Variants of a minibinder against integrase regulator R

The target was bacterial integrase regulator R, or possibly one domain of it.

Target sequence: MPAFLPLAQPDFQRLEHAAYLKGLLKPFKGKGPLEDWASQCLALRAGLIALAQRQVLPQARAYPFNRLPVQLAQQTTGAGTTFLRWRNLDRSQMGVSLWNELVGHAATPITLIDDLYAIELQRIALNMQISLTHSIALQAQACAGKVAHAEAMYQRRTGRPAPVTAPTTPRKEFP

Starting binder sequence: HRTPEARARRRRIEYYHRQGDALAAERHRLADEVRRGEPGAAAKKRRIAELFLLILYYLALYLEDKVEERRAAQ

Predicted structure:
């Protein structure tokens, strides 16, 4: 028996709320699984951006919303960060203050308020989802680099490739 | 086959939509001019603010009649 037994999948599965971040809560036993996770998160991020472009922006920019003095828009920064924002027509102002002013204005038709609220909720949630999937991917890539460093040090000390499977005895699985 | 009320409502809906279209086109043109840096930006921005209220006025009238049109069709 090794002096140290790494965490196994059942240990993560016993945590309360583990299902919320299913792809994150696993052992990550090498740089390959971390790189795979990063790739999956980037693909999900791309899918979320595409969903915004295909379904959210066309609806939010169609009649009657195209009559409003503010519009929902997509921005991508020079660093490649993508998010949805409110923008006025001459692009001199941006941000949630435009939505606040619009919804609070007595001239804004009351029949639009439910839709404007639904658009804002969608903007907030999508921005969080796009940002988190990107951040998770970047952190997984950084951790893969740390694992690669540890593998290199192990190989220098032992003259052997780092092991990917350790135990020689079976472990009992718990329900 | 439609009532006189339904015909009048449909004419108002079309009128409000046309007024909104014309006002939105003016606002769009002025906004583009301001963005390009054309002269008279302050006056154009004041007109854009006036157009905001006018566009929302016709939009409200349009939406109210559209709600009634849907209710009457049920």
């Amino acid at each position: 028996m090794p002096a140290f037994l790494p965490l196994a999948q059942p240990d993560f599965q016993r945590l309360e709320h583990a299902a919320y971040l299913k792809g994150l809560l696993k052992p990550f036993k090498g740089k390959g699984p971390l790189e795979d996770w990063a790739s999956q998160c980037l693909a999900l991020r791309a899918g979320l951006i595409a969903l915004a472009q295909r379904q959210v922006l066309p609806q939010a920019r169609a009649y009657p919303f195209n009559r409003l003095p503010v519009q929902l828009a997509q921005q991508t920064t020079g660093a490649g960060t993508t998010f949805l924002r409110w923008r006025n027509l001459d692009r001199s102002q941006m941000g949630v203050s435009l939505w606040n002013e619009l919804v609070g204005h007595a001239a804004t038709p009351i029949t639009l308020i439910d839709d404007l609220y639904a658009i804002e909720l969608q903007r907030i949630a999508l921005n969080m989802q796009i940002s988190l999937t990107h951040s998770i991917a970047l952190q997984a890539q950084a951790c893969a680099g740390k694992v690669a460093h540890a593998e290199a040090m192990y190989q220098r000390r032992t003259g052997r490739p780092a092991p990917v499977t350790a135990p020689t005895t079976p472990r009992k699985e718990f329900p | 086959h439609r009532t006189p009320e339904a015909r009048a409502r449909r004419r108002r809906i079309e009128y409000y939509h046309r007024q909104g279209d014309a006002l939105a086109a003016e606002r769009h043109r002025l906004a583009d001019e301001v963005r390009r840096g054309e002269p008279g930006a302050a006056a154009k921005k004041r007109r854009i603010a006036e157009l905001f209220l006018l566009i929302l006025y016709y939009l409200a009238l349009y939406l109210e009649d559209k709600v009634e049109e849907r209710r009457a069709a049920q």

All structures and outcomes came from comparing computed predictions, and none was measured.

1. Ala31Leu enlarged a residue in the binder's first helix that rested against target Leu89. The variant probably bound less strongly than the starting design and was set aside. It could not be placed reliably on the target, so crowding by the larger side chain was only a possible explanation.

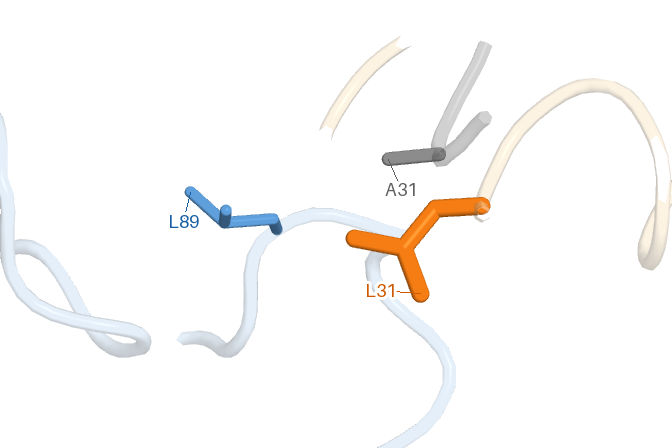
Ala31Leu beside target Leu89, with the old side chain in gray, the new one in orange and the target in blue. These views use one predicted model apiece and draw its polar contacts as dashes; the text counts only contacts that most of the models share.

2. Leu59Glu and Tyr62Gly changed the binder's second helix, where Leu59 touched target Pro64 and Pro109, and Tyr62 lay against target Tyr63. In predicted binding, the starting design kept a large advantage. The variant's position was uncertain. Putting a charge among prolines or removing an aromatic contact could each have been costly, but the two effects were not separated.

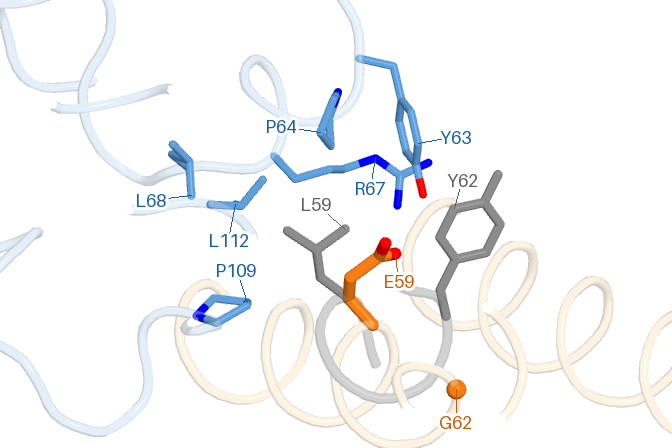
Leu59Glu and Tyr62Gly, laid onto the earlier design's pose, near target Tyr63, Pro64 and Pro109.

3. Ala24Asn placed an amide where the binder only grazed target Arg67. Predicted binding was essentially unaffected, and alanine stayed. The asparagine made fuller contact with Arg67, so an added contact did not by itself make a better design.

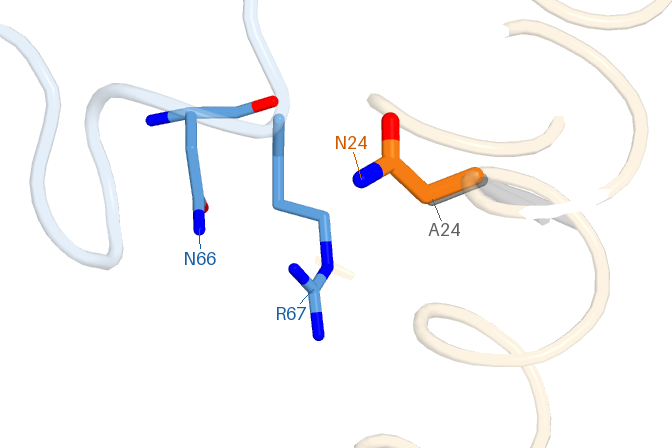
Ala24Asn with target Asn66 and Arg67.

4. Leu59Phe put an aromatic ring in place of the binder leucine that met target Pro64 and Pro109. With this substitution, affinity was expected to decrease sharply, and leucine was retained. No dependable model of the complex emerged. Since phenylalanine is also hydrophobic, the site probably selected for size and shape as well.

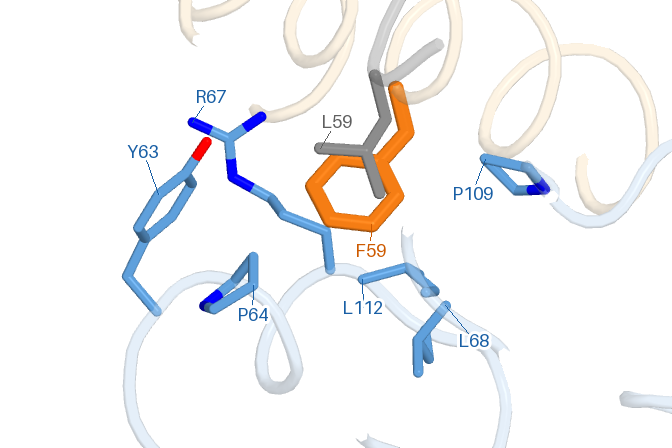
Leu59Phe among target residues including Pro64, Leu68 and Pro109.

5. Ile55Trp added bulk to a second-helix position that leaned on target Arg67. The substitution likely disfavored complex formation and was dropped. The new contacts could not be established, but the broad indole ring may not have fitted the space that isoleucine occupied.

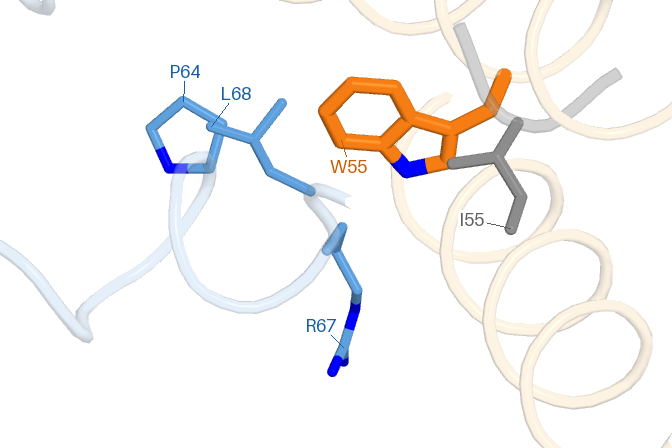
Ile55Trp with target Pro64, Arg67 and Leu68.

6. Val67Ala trimmed a binder residue that had no consistent contact with the target. The variant probably bound about as strongly as the starting design, which was kept. Alanine made no lasting contact either, so there was presumably little to lose.

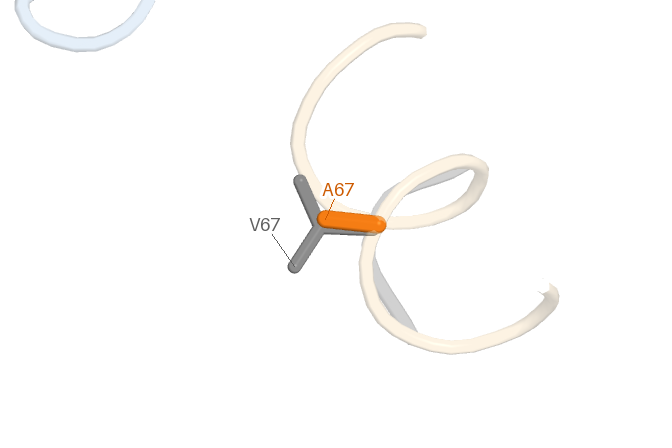
Val67Ala on the binder, with no target residue close enough to be drawn.

7. Arg27Tyr replaced a binder arginine that hydrogen-bonded to the backbone of target Arg67 and lay against target Leu89. The predicted advantage in binding went to the starting design by a wide margin. The variant had no trustworthy placement. Tyrosine probably could not reproduce the backbone bond made by arginine's long, flexible side chain.

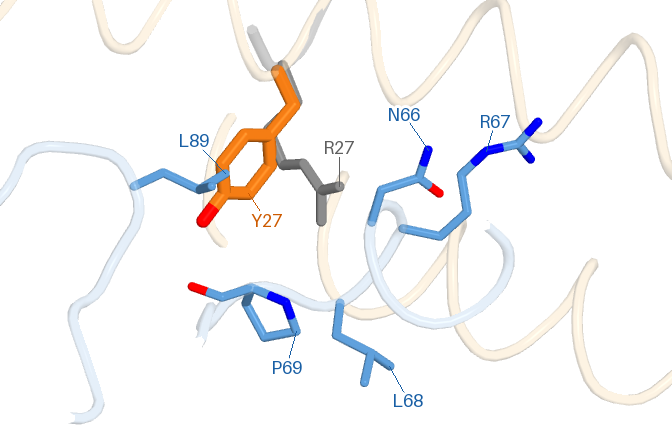
Arg27Tyr, laid onto the earlier design's pose, near target Arg67, Pro69 and Leu89.

8. His17Trp and Val34Lys came together in the binder's first helix, where His17 touched target Tyr63 and Val34 had no regular partner on the target. Predicted binding suffered, and neither was kept. With the bound arrangement unclear and neither substitution tried alone, the loss could not be assigned.

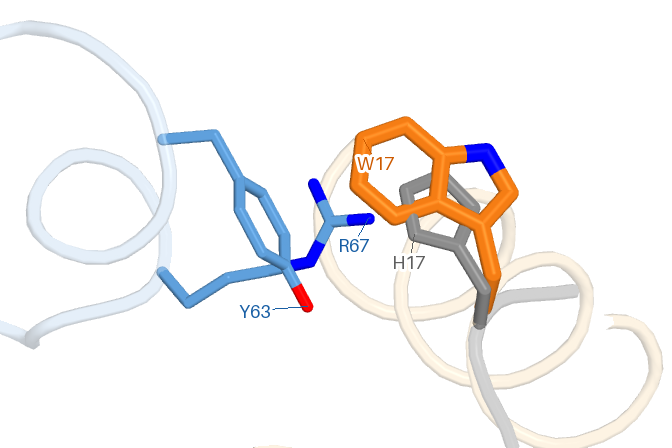
His17Trp with target Tyr63 and Arg67.

9. Phe52His exchanged the binder ring that contacted target Pro69 and His105 for a smaller, more polar one. Affinity was expected to increase, and the variant became the best design so far. His52 kept the contact with Pro69 but not His105, while binder Ala24 settled against target Arg67. The smaller ring may have let the helices seat a little differently.

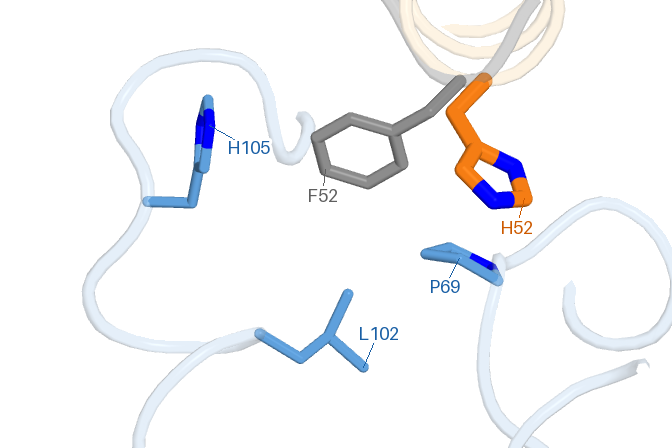
Phe52His with target Pro69, Leu102 and His105.

10. Ala31Leu was tried again, now in the His52 binder, where Ala31 had no persistent target contact. The substitution likely favored complex formation strongly, and it joined His52 in the best design so far. Leu31 reached target Leu89 and Asp90, plausibly covering loop surface that alanine was too short to meet. This variant differed from the first only at position 52, so the predicted value of Leu31 depended on a residue in the other helix.

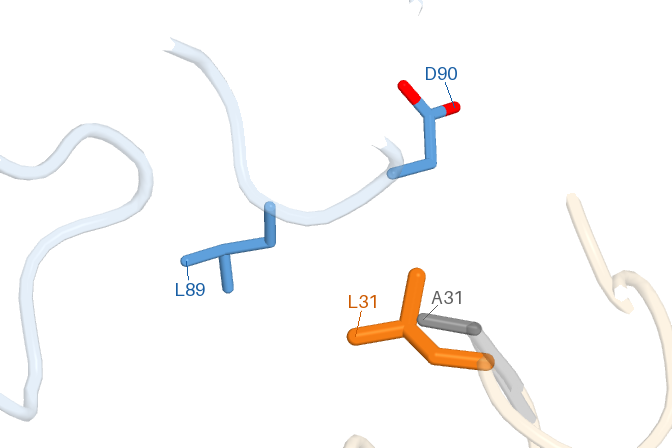
Ala31Leu with target Leu89 and Asp90.

11. His52Arg and Tyr62Arg replaced two binder rings, which touched target Pro69 and Tyr63 respectively. The variant probably bound far less strongly than the best design so far and was discarded. Its contacts remained unresolved. Long, positively charged side chains may have been poor replacements for rings, although either substitution could have caused the loss.

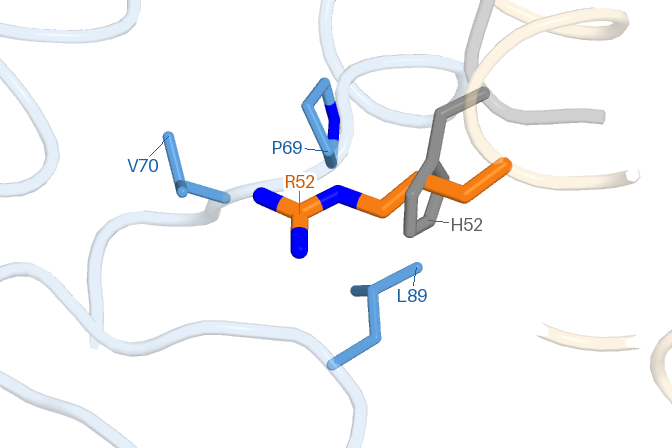
His52Arg with target Pro69, Val70 and Leu89.

12. Arg27Glu reversed the charge of the binder residue that still bonded to the backbone of target Arg67 and touched target Leu89. In predicted binding, the best design so far held a large advantage. Glu27 lost the hydrogen bond and only brushed Leu89, which binder His52 now contacted. A likely reason was that a carboxylate cannot donate a hydrogen bond to a backbone carbonyl.

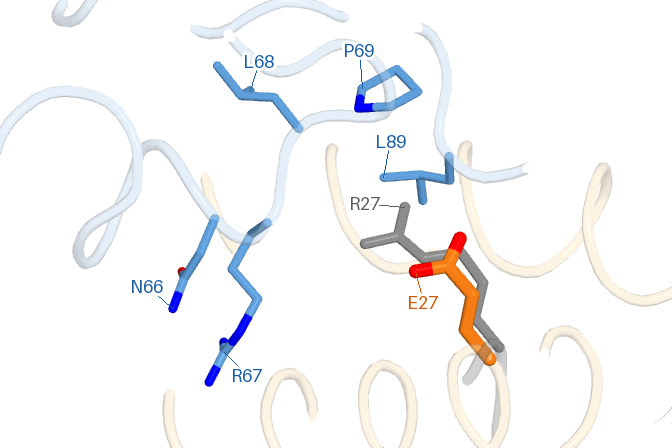
Arg27Glu near target Arg67, Pro69 and Leu89.

13. Asp21Arg reversed the charge of a binder residue that formed a salt bridge with target Arg67. Computed binding was nearly unaffected, and the substitution was not carried forward. Arg21 lost the bridge and hardly met Arg67. The ion pair apparently contributed little, as is common when water competes for the charges.

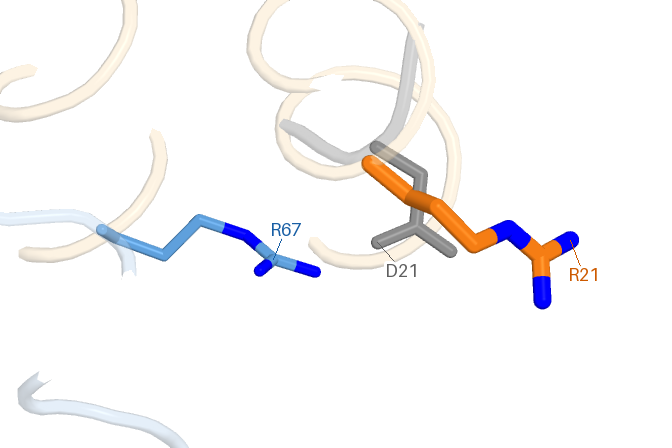
Asp21Arg with target Arg67.

14. Asp21Glu lengthened that same salt-bridging residue, while Tyr62Glu replaced the binder ring beside target Tyr63. With both present, affinity was expected to increase, making this the best design so far. Glu21 only skimmed target Arg67, whereas Glu62 stayed against Tyr63 and hydrogen-bonded to it. Binder Lys66 also bonded to Tyr63, and binder Leu56 and Leu59 gained contacts with target Pro69 and Arg67 respectively. Polar partners for the tyrosine and closer packing might have explained the gain, but neither substitution was tested alone.

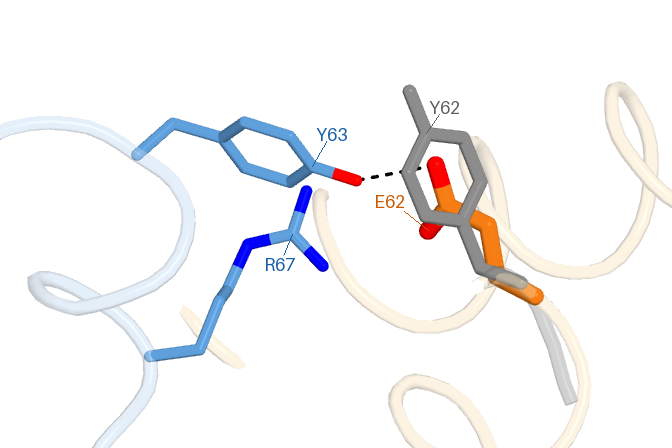
Tyr62Glu with target Tyr63 and Arg67.

15. Val67Met extended a binder residue that by now lightly touched target Thr111. The substitution likely left complex formation unaffected, and valine stayed. Methionine rested more fully on Thr111, but, as with alanine earlier, the result suggested a tolerant position at the edge of the interface.

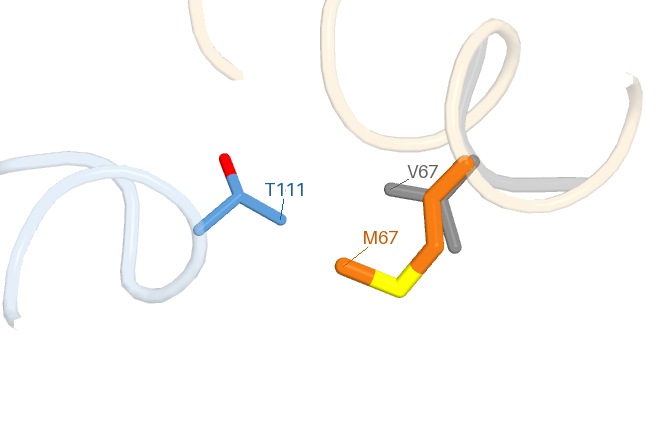
Val67Met with target Thr111.

16. Arg27Phe put a nonpolar ring where the binder's arginine engaged target Leu89 and the backbone of target Arg67. The variant probably bound much less strongly, so arginine was kept. Phe27 preserved the Leu89 contact but not the hydrogen bond, and binder Leu56 came away from target Pro69. Taken with the tyrosine and glutamate variants, this suggested that the backbone bond was arginine's key contribution.

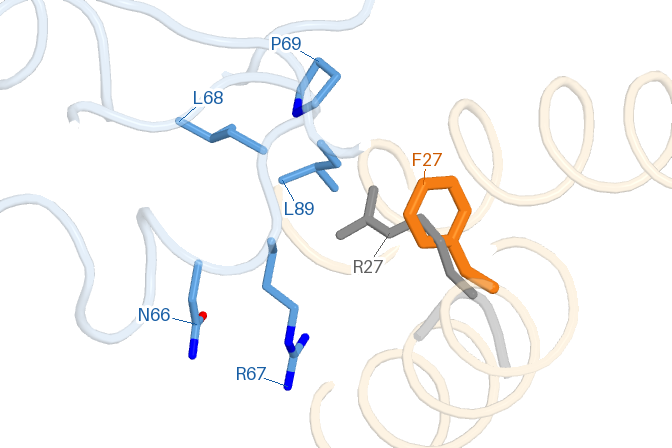
Arg27Phe near target Arg67, Pro69 and Leu89.

17. Lys66Trp replaced the binder lysine that hydrogen-bonded to target Tyr63. Against the best design so far, predicted binding was a tie, and lysine remained. Tryptophan found no stable target contact. The lysine's bond thus appeared dispensable, perhaps because binder Glu62 also offered Tyr63 a partner.

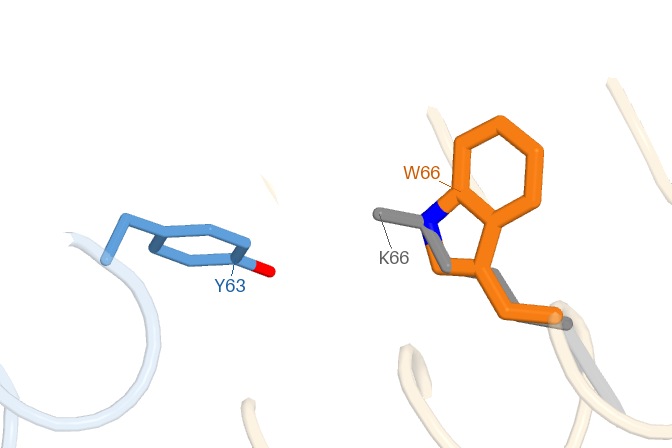
Lys66Trp with target Tyr63.

18. Glu64Trp introduced a large ring at a binder position with no sustained target contact. Modelled binding was essentially unaffected, and the substitution was not adopted. Tryptophan just reached target Thr111, probably burying too little surface to matter.

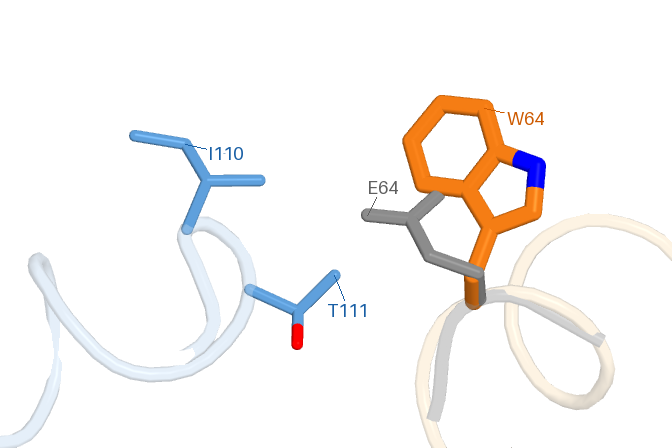
Glu64Trp with target Ile110 and Thr111.

The best design overall was variant 14, which carried Asp21Glu, Ala31Leu, Phe52His and Tyr62Glu. It was predicted to bind far better than the starting design, and its interface was modelled with confidence.

Final binder sequence: HRTPEARARRRRIEYYHRQGEALAAERHRLLDEVRRGEPGAAAKKRRIAELHLLILYYLALELEDKVEERRAAQ

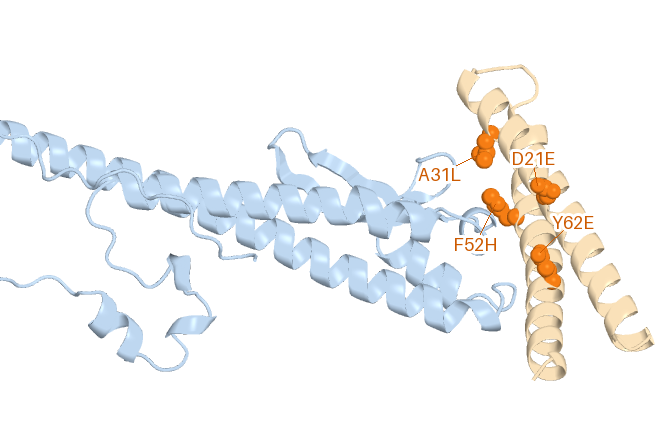
The whole final complex, with the target in pale blue, the binder in pale orange and the side chains that differ from the start as orange spheres.

The predictions favored a binder that covered a largely loop-built target surface with closely fitting side chains and a few polar bonds. On the first helix, they favored arginine at 27, bonded to the backbone of target Arg67, and leucine at 31 against target Leu89 and Asp90. That leucine helped with histidine at binder position 52, beside target Pro69, and hurt with phenylalanine there. On the second helix, medium-sized aliphatic residues were preferred to aromatics at 55, against target Arg67, and at 59, among target Tyr63, Pro64, Arg67 and Pro109. Binder Leu56, Ala60 and Leu63 completed this nonpolar face but were never varied. Target Tyr63 was also met by binder His17 and a hydrogen-bonding Glu62, though those positions changed only in paired substitutions.

The predictions argued against replacing binder Arg27 or placing bulky rings at 55 and 59. They also disfavored three pairs: Glu59 with Gly62, Arg52 with Arg62, and Trp17 with Lys34. Single substitutions at binder positions 21, 24, 64, 66 and 67 made little predicted difference, even when they added a contact or removed a salt bridge.